The target is a thioredoxin-like fold domain-containing protein from Candidatus Marsarchaeota G2 archaeon BE_D.

Target sequence: MVASNGAKLYYFGIPSGYEFRSLLDDIVDVSKNTTRLPEEVRAQIRGIGDPVHIKVFVTPTCPYCPRAVRTAHQFALENPNIRADMIEALEFPELAQQYNVMAVPKVVINESTEFEGALPENVFAESVVSALS

Starting minibinder: SRWREFADVLRDNDLNPLVVVDFLGNAFGISPQDTRLMRRFFARHGLRALIEFIAEEYPDDDDDFDPVRRMMRAFRRYMRRYLQ

Predicted structure:
Amino acid sequence: MVASNGAKLYYFGIPSGYEFRSLLDDIVDVSKNTTRLPEEVRAQIRGIGDPVHIKVFVTPTCPYCPRAVRTAHQFALENPNIRADMIEALEFPELAQQYNVMAVPKVVINESTEFEGALPENVFAESVVSALS
Amino acid sequence: SRWREFADVLRDNDLNPLVVVDFLGNAFGISPQDTRLMRRFFARHGLRALIEFIAEEYPDDDDDFDPVRRMMRAFRRYMRRYLQ
């Protein structure tokens, strides 16, 4: 997605169920060109100069998935080097199988770092930095 | 409905309708050409028209799994009301 600031924030599949709230929050953040991330996390994410691609696999019935999606999308809004995709696993089963998605949310960073679950924003940010090492 | 919640977000936050159209176009993979058509329409008809368009429900119970096609069909239907 191209926001007014060029943010690379995408949806693969319909943001339905619990993800509908993610869509609404993303629209507000993009429109105001700001995020709700803690300042320490924002500073850490803005400091990344390397390309980052975050995939967040979800299902509509997953109540914890919006936290992971929203954190990833806010990172993409803060830093143009970061691309963040929400991927609805049931609509894209071959892609979910390729990344061995056994539980949601599942996060894959730069094809090399992965975790399951909705991590706190600071821990998520640390994982992004670690993926670049 | 969830689409009524969407319309309320637009109304309550006084969002720029062109930003919303660009967001929807990119989020759902709508072609740049179709996104430009939507932009021109809502630039002319304003946030109120966009709110009314959004308030029309997606056919959540429709078996069609192509949200781009659904949105463009709904948009063309809505647009016809203004052109007649």

All structures and changes in binding described here were predicted by computation, and none was measured.

## Variant 1: N26->L

Binder N26, in helix 2, lay against M1 at the target's N-terminus. Replacing it with leucine gave a variant that underperformed the starting design in silico. No reliable bound structure emerged, so there were no new contacts to inspect. Leucine is close to asparagine in size but cannot hydrogen bond through its side chain, which may mean that this position needs a polar group.

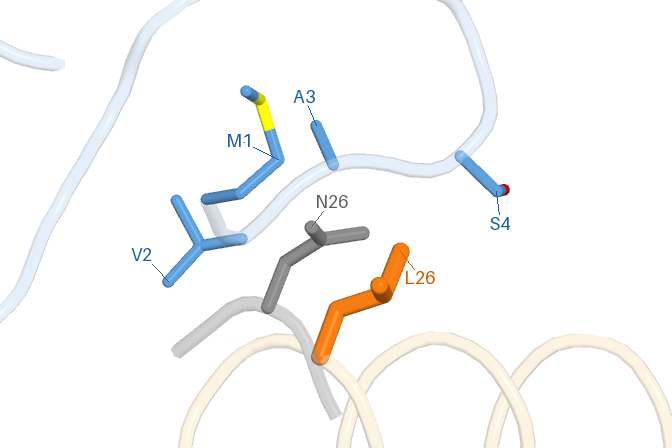
Binder N26->L beside target M1, V2, A3 and S4, with the old side chain in gray, the new one in orange and the target's residues in blue. These views use one predicted model apiece and draw its polar contacts as dashes; the discussion ignores those that don't recur across predictions.

## Variant 2: F65->E and V68->H

Neither binder F65, in a loop, nor V68, in helix 5, had a lasting contact with the target. Making both more polar was predicted to be tolerated, with binding about level. The glutamate and histidine found no steady partners either, which probably explains the indifference. The starting design remained the parent sequence.

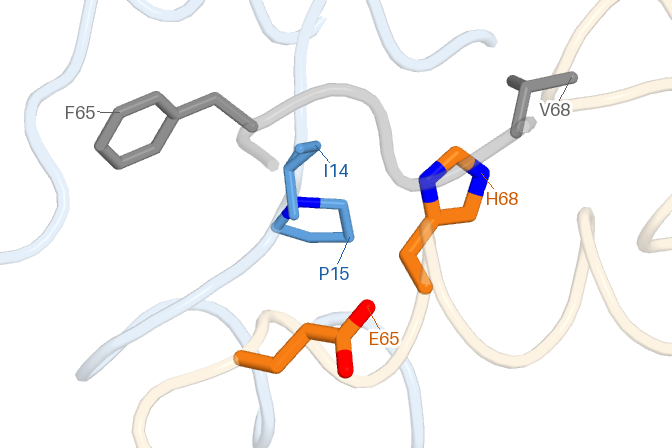
Binder F65->E and V68->H near target I14 and P15, with the old binder superimposed on the new pose.

## Variant 3: F28->Y

The ring of binder F28, in helix 2, rested on P15 in a target loop. The tyrosine variant was predicted to bind worse and was dropped. Its placement on the target was too uncertain to interpret. Since tyrosine adds only a hydroxyl, one possibility is that the ring sits in a snug, nonpolar space with no room or hydrogen bond partner for that group.

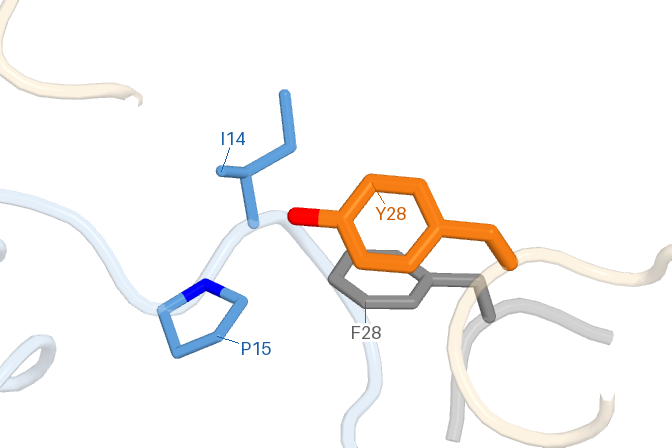
Binder F28->Y next to target I14 and P15.

## Variant 4: R2->M, N26->M and A27->E

Binder R2, in helix 1, touched target F20, while binder N26 and A27 touched target M1 and Y11, respectively. Together, the three substitutions were predicted to be damaging, and the parent sequence stayed as it was. Again there was no trustworthy model of the complex. Losing the amide at position 26 or pushing a charge against target Y11 could each be responsible, but the effects could not be separated.

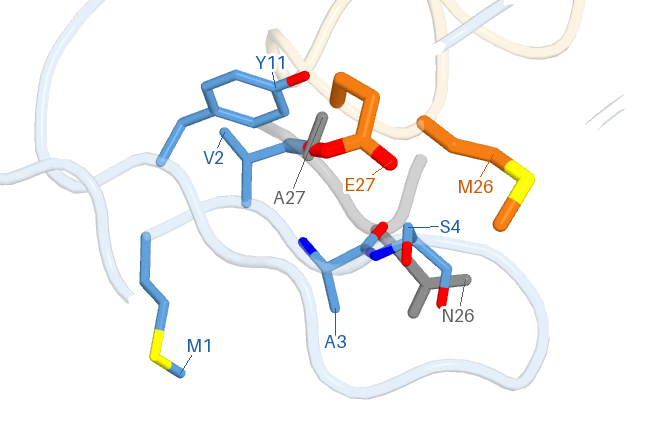
Binder A27->E and N26->M with target M1 through S4 and Y11.

## Variant 5: F23->L and A55->E

Binder F23 reached from helix 2 to target L9 and Y11 on a strand, and to target D26, I27 and V30 on a helix. Binder A55, in helix 4, had no steady contact. This variant outperformed the starting design in silico and became the parent sequence.

The leucine kept the helix contacts and gave up those on the strand, while E55 stayed off the interface. The whole binder shifted. Its N26 now lay against target Y10 and hydrogen bonded to the backbone of target Y11, and its N16 made a backbone hydrogen bond to target S31. Binder F6 lost target I27, and binder F28 lost target P15. The smaller side chain plausibly let helix 2 settle closer to the strand, although A55->E may have contributed too.

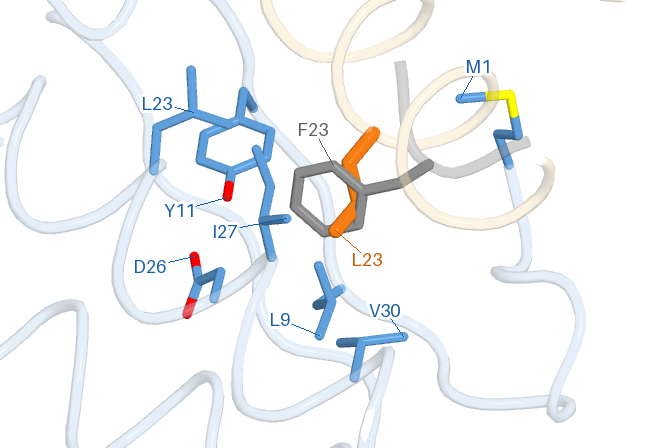
Binder F23->L among target L9, Y11, L23, D26, I27 and V30.

## Variant 6: R2->Y and L15->V

In the new pose, binder R2 still touched target F20, and binder L15, in the loop after helix 1, covered target I27, V28 and S31. The pair of substitutions was predicted to be advantageous, and both were carried forward.

Y2 lay against target G17 and F20 and hydrogen bonded to the G17 backbone. The smaller V15 touched only target I27, which binder V19 now reached as well. Binder D22 gained a hydrogen bond to target S4, while binder N13 lost one to target K32. Tyrosine seems suited to its spot, offering a ring to a phenylalanine and a hydroxyl to exposed backbone, but neither substitution was tried alone.

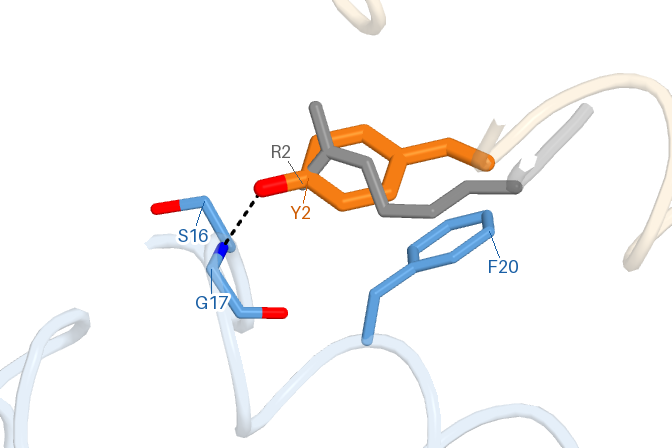
Binder R2->Y with target S16, G17 and F20.

## Variant 7: Y2->L, F6->M and F28->E

Three aromatic binder residues were replaced at once. Y2 had engaged target G17 and F20, F6 had touched target F20 and L24, and F28 had covered target I14, P15 and L23. Predicted binding was far worse, so none of the substitutions was kept.

L2 retained target F20 but lost the G17 hydrogen bond, and M6 kept both of its partners. E28 left the hydrophobic patch, touching target F92 and forming a backbone-to-backbone hydrogen bond with target Y11, while binder N26 lost its own bond to Y11. Putting a charge in place of the ring at 28 is a likely culprit, possibly compounded by the loss of the tyrosine.

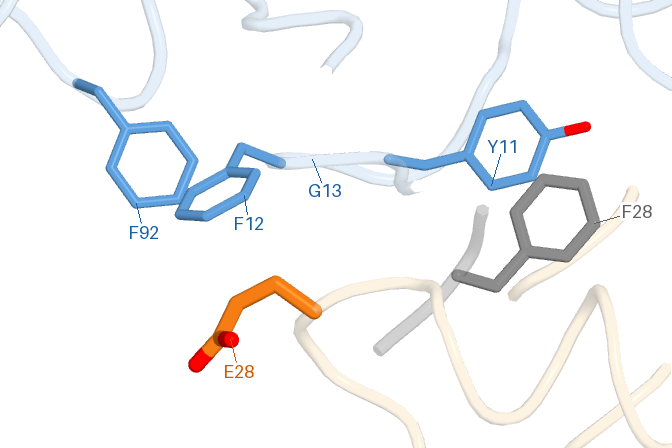
Binder F28->E with target Y11, F12, G13 and F92, the old binder being overlaid on the new pose.

## Variant 8: N26->Q

Binder N26 sat against target Y10 and Y11 and hydrogen bonded to the Y11 backbone. With glutamine there, the design was predicted to bind better, making this the new parent sequence.

Q26 preserved those interactions and also reached target V2. Elsewhere, binder W3, F6 and V15 picked up target F20, I27 and V28, respectively, while binder Y2 lost target G17 and binder V9 lost target L24. The extra methylene probably let the amide reach the strand backbone more comfortably. A need for that amide would also fit the earlier results with leucine and methionine, though those came before the pose shifted.

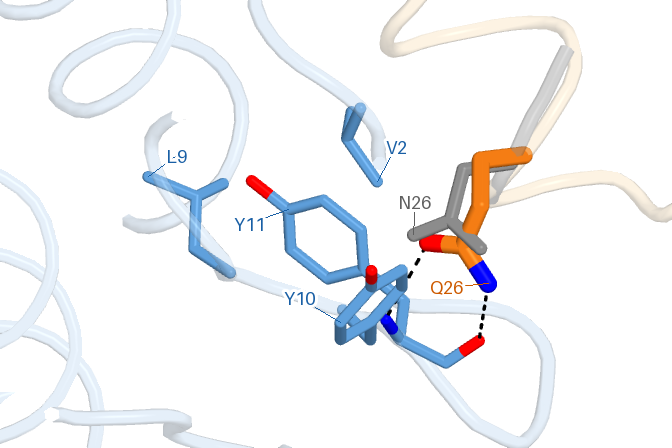
Binder N26->Q alongside target V2, L9, Y10 and Y11.

## Variant 9: Q26->N and Y58->F

Binder Q26 contacted target V2, Y10 and Y11, whereas Y58 sat in a binder loop with no regular target partner. This combination underperformed the parent sequence in silico and was set aside.

The restored asparagine hydrogen bonded to the backbone of target L9 and Y11, but traded V2 and Y10 for M1. F58 made no steady contact. The result mirrored the previous variant, suggesting that the reach of glutamine mattered more than an added hydrogen bond, although Y58->F could not be excluded as a cause.

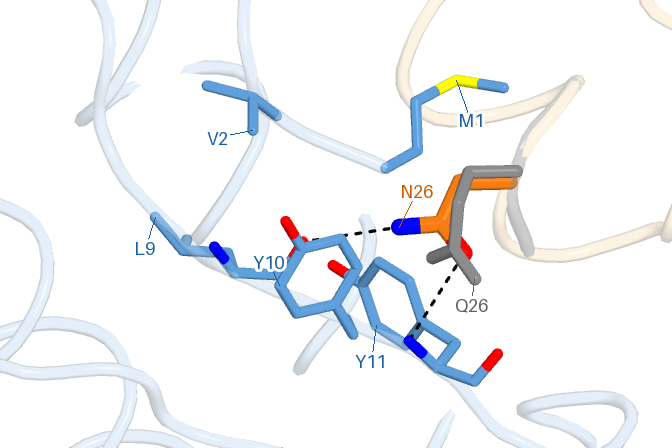
Binder Q26->N with target M1, V2, L9, Y10 and Y11.

## Variant 10: Y58->F, D64->L and M71->L

Binder Y58 and D64 lay in a loop and M71 in helix 5, and none touched the target consistently. The triple variant was predicted to bind better, and all three substitutions entered the parent sequence.

Of the new residues, only L64 joined the interface, settling against target S16 and F20. Binder Y2 recovered its hydrogen bond to target G17 and binder V9 returned to target L24, while binder W3 left target F20. Leucine is a more natural neighbor for an aromatic ring than aspartate, so position 64 is the likeliest source of the gain, though F58 and L71 might have helped through the binder's own packing.

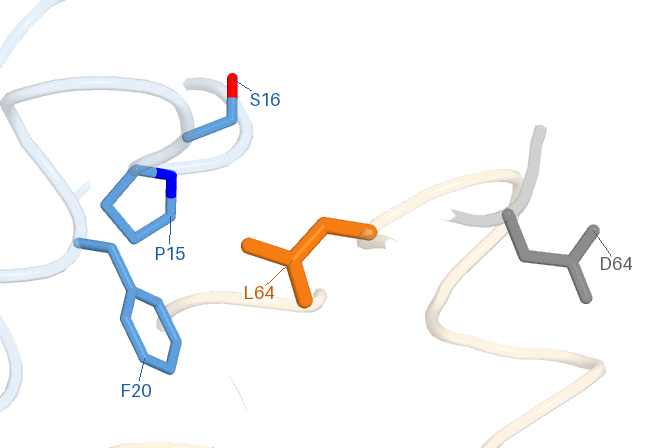
Binder D64->L by target P15, S16 and F20, with the old binder aligned to the new pose.

## Variant 11: F6->L

From helix 1, binder F6 spanned F20, L24 and I27 on the target helix. Leucine at this position was predicted to be advantageous and was retained.

L6 touched only target L24, and binder Y2 gained a contact with target S16. The lost contacts do not explain the improvement. Perhaps the smaller side chain eased crowding around target F20, which binder Y2 and L64 already covered.

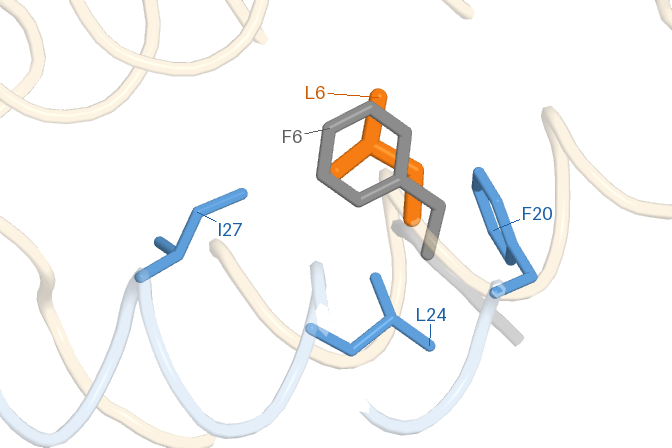
Binder F6->L facing target F20, L24 and I27.

## Variant 12: Q26->N, F65->E and Y78->A

Binder Q26 held target Y10 and Y11, including the backbone hydrogen bond, while binder F65 and Y78 (helix 5) had no persistent target contacts. In silico, this variant underperformed by a wide margin, and it was discarded.

N26 kept the hydrogen bond and the Y10 contact but no longer packed against Y11. E65 and A78 stayed clear of the target. So small a change in contacts hardly accounts for so large a drop. F65->E had been tolerated in an earlier background, so removing the large Y78 side chain may have weakened the binder's fold, adding to the cost of the shorter amide.

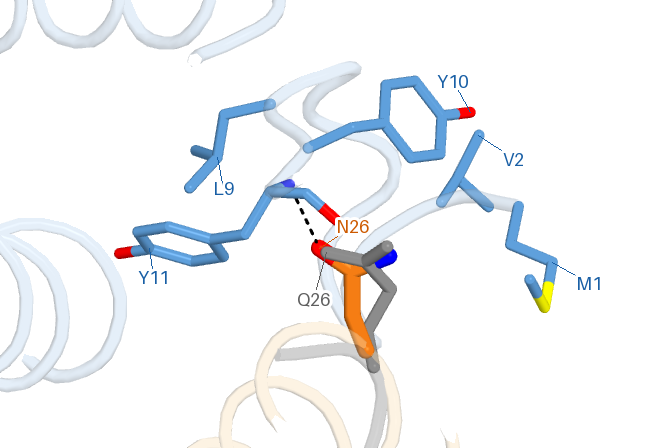
Binder Q26->N near target M1, V2, L9, Y10 and Y11.

## Variant 13: E5->I, Q26->A and A27->M

Binder E5 formed a salt bridge with target R21 and touched target L24. Binder Q26 was bonded to the target Y11 backbone, and binder A27 fitted against target Y11 and P15. Changing all three was predicted to be severely damaging, and the parent sequence stood.

The complex could not be modelled with confidence. Isoleucine cannot form the salt bridge, an alanine side chain cannot hydrogen bond, and methionine may be too bulky for position 27. Any or all of these could have mattered.

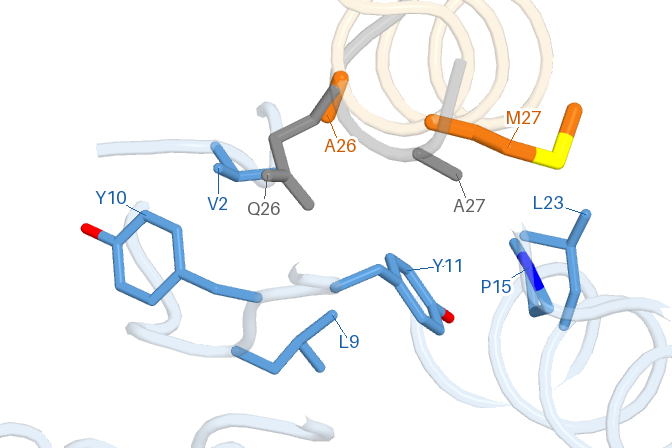
Binder A27->M and Q26->A around target Y10, Y11, P15 and L23, with the variant placed on the earlier design's pose.

## Variant 14: Y2->N, Q26->D and A49->V

Binder Y2 touched target S16 and F20 and hydrogen bonded to the G17 backbone. Binder Q26 engaged target Y10 and Y11, and binder A49, in helix 4, had no steady contact. The resulting design was predicted to bind worse and was not pursued.

N2 kept only target F20, and V49 remained off the interface. D26 touched target M1 and Y11 and hydrogen bonded to the backbone of both, but lost Y10. Both new interface side chains were shorter, so lost reach is a reasonable explanation, with the share of each unknown.

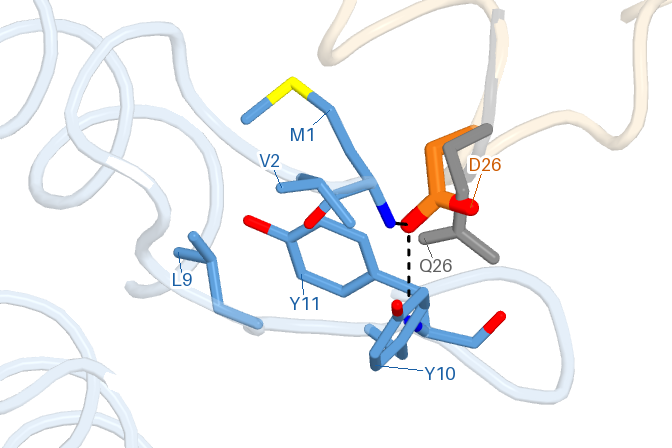
Binder Q26->D beside target M1, V2, L9, Y10 and Y11.

## Variant 15: V20->A

Binder V20, in helix 2, leaned on target I27. Trimming it to alanine was predicted to be neutral, and the parent sequence kept its valine.

A20 only grazed target I27, and a few contacts elsewhere rearranged. Binder V15, V19 and L23 also surrounded that isoleucine in the parent sequence, which may have made the valine's contribution dispensable.

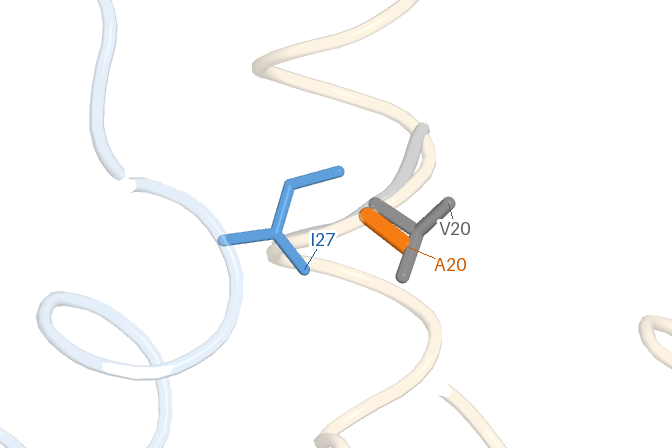
Binder V20->A opposite target I27.

## Variant 16: L64->V

Binder L64 extended from its loop to target I14, S16 and F20. The valine variant underperformed in silico, so leucine stayed.

V64 had no stable contact with the target. Hydrophobicity alone was evidently not enough, and the side chain probably needs the length of leucine to bridge the gap. This supports the idea that D64->L contributed to the gain in variant 10.

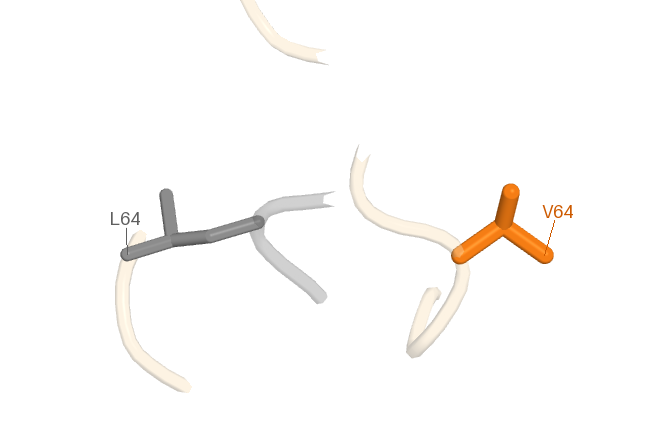
Binder L64->V with the old binder overlaid on the new pose, and no target residue near enough to be drawn.

## The resulting design

The best design was variant 11, which carried R2->Y, F6->L, L15->V, F23->L, N26->Q, A55->E, Y58->F, D64->L and M71->L. It was predicted to bind far better than the starting design, with a confidently modelled interface.

Final sequence: SYWRELADVLRDNDVNPLVVVDLLGQAFGISPQDTRLMRRFFARHGLRALIEFIEEEFPDDDDLFDPVRRLMRAFRRYMRRYLQ

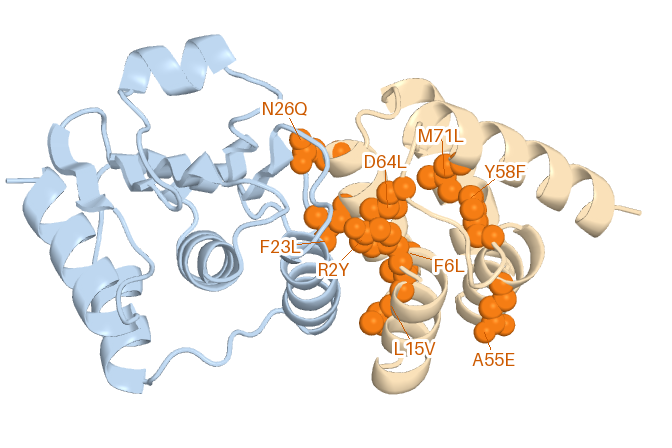
The whole final complex, with the target in pale blue, the binder in pale orange and the side chains that differ from the start as orange spheres.

The predictions favor covering the target's helical face at L24, I27, V28 and V30 with aliphatic side chains, here binder L6, V9, V15, V19 and L23. Leucine was preferred to phenylalanine at binder position 6, and probably at 23, while position 20 accepted valine or alanine. Around target F20 and the I14 to G17 loop, they favor a tyrosine at 2, a hydrophobe as long as leucine at 64 and a phenylalanine at 28. On the target's strand, the preferred residue was glutamine at binder position 26, hydrogen bonding to the Y11 backbone, with a small alanine beside it at 27. The modelled interface also included a salt bridge from binder E5 to target R21 and a backbone hydrogen bond from binder N16 to target S31.

The predictions argue against shorter or nonpolar residues at binder position 26, a hydroxyl at 28 and valine at 64. A charge at 28, larger residues at 27, and removal of Y2, E5 or Y78 also look risky, although these were only seen in combination with other substitutions.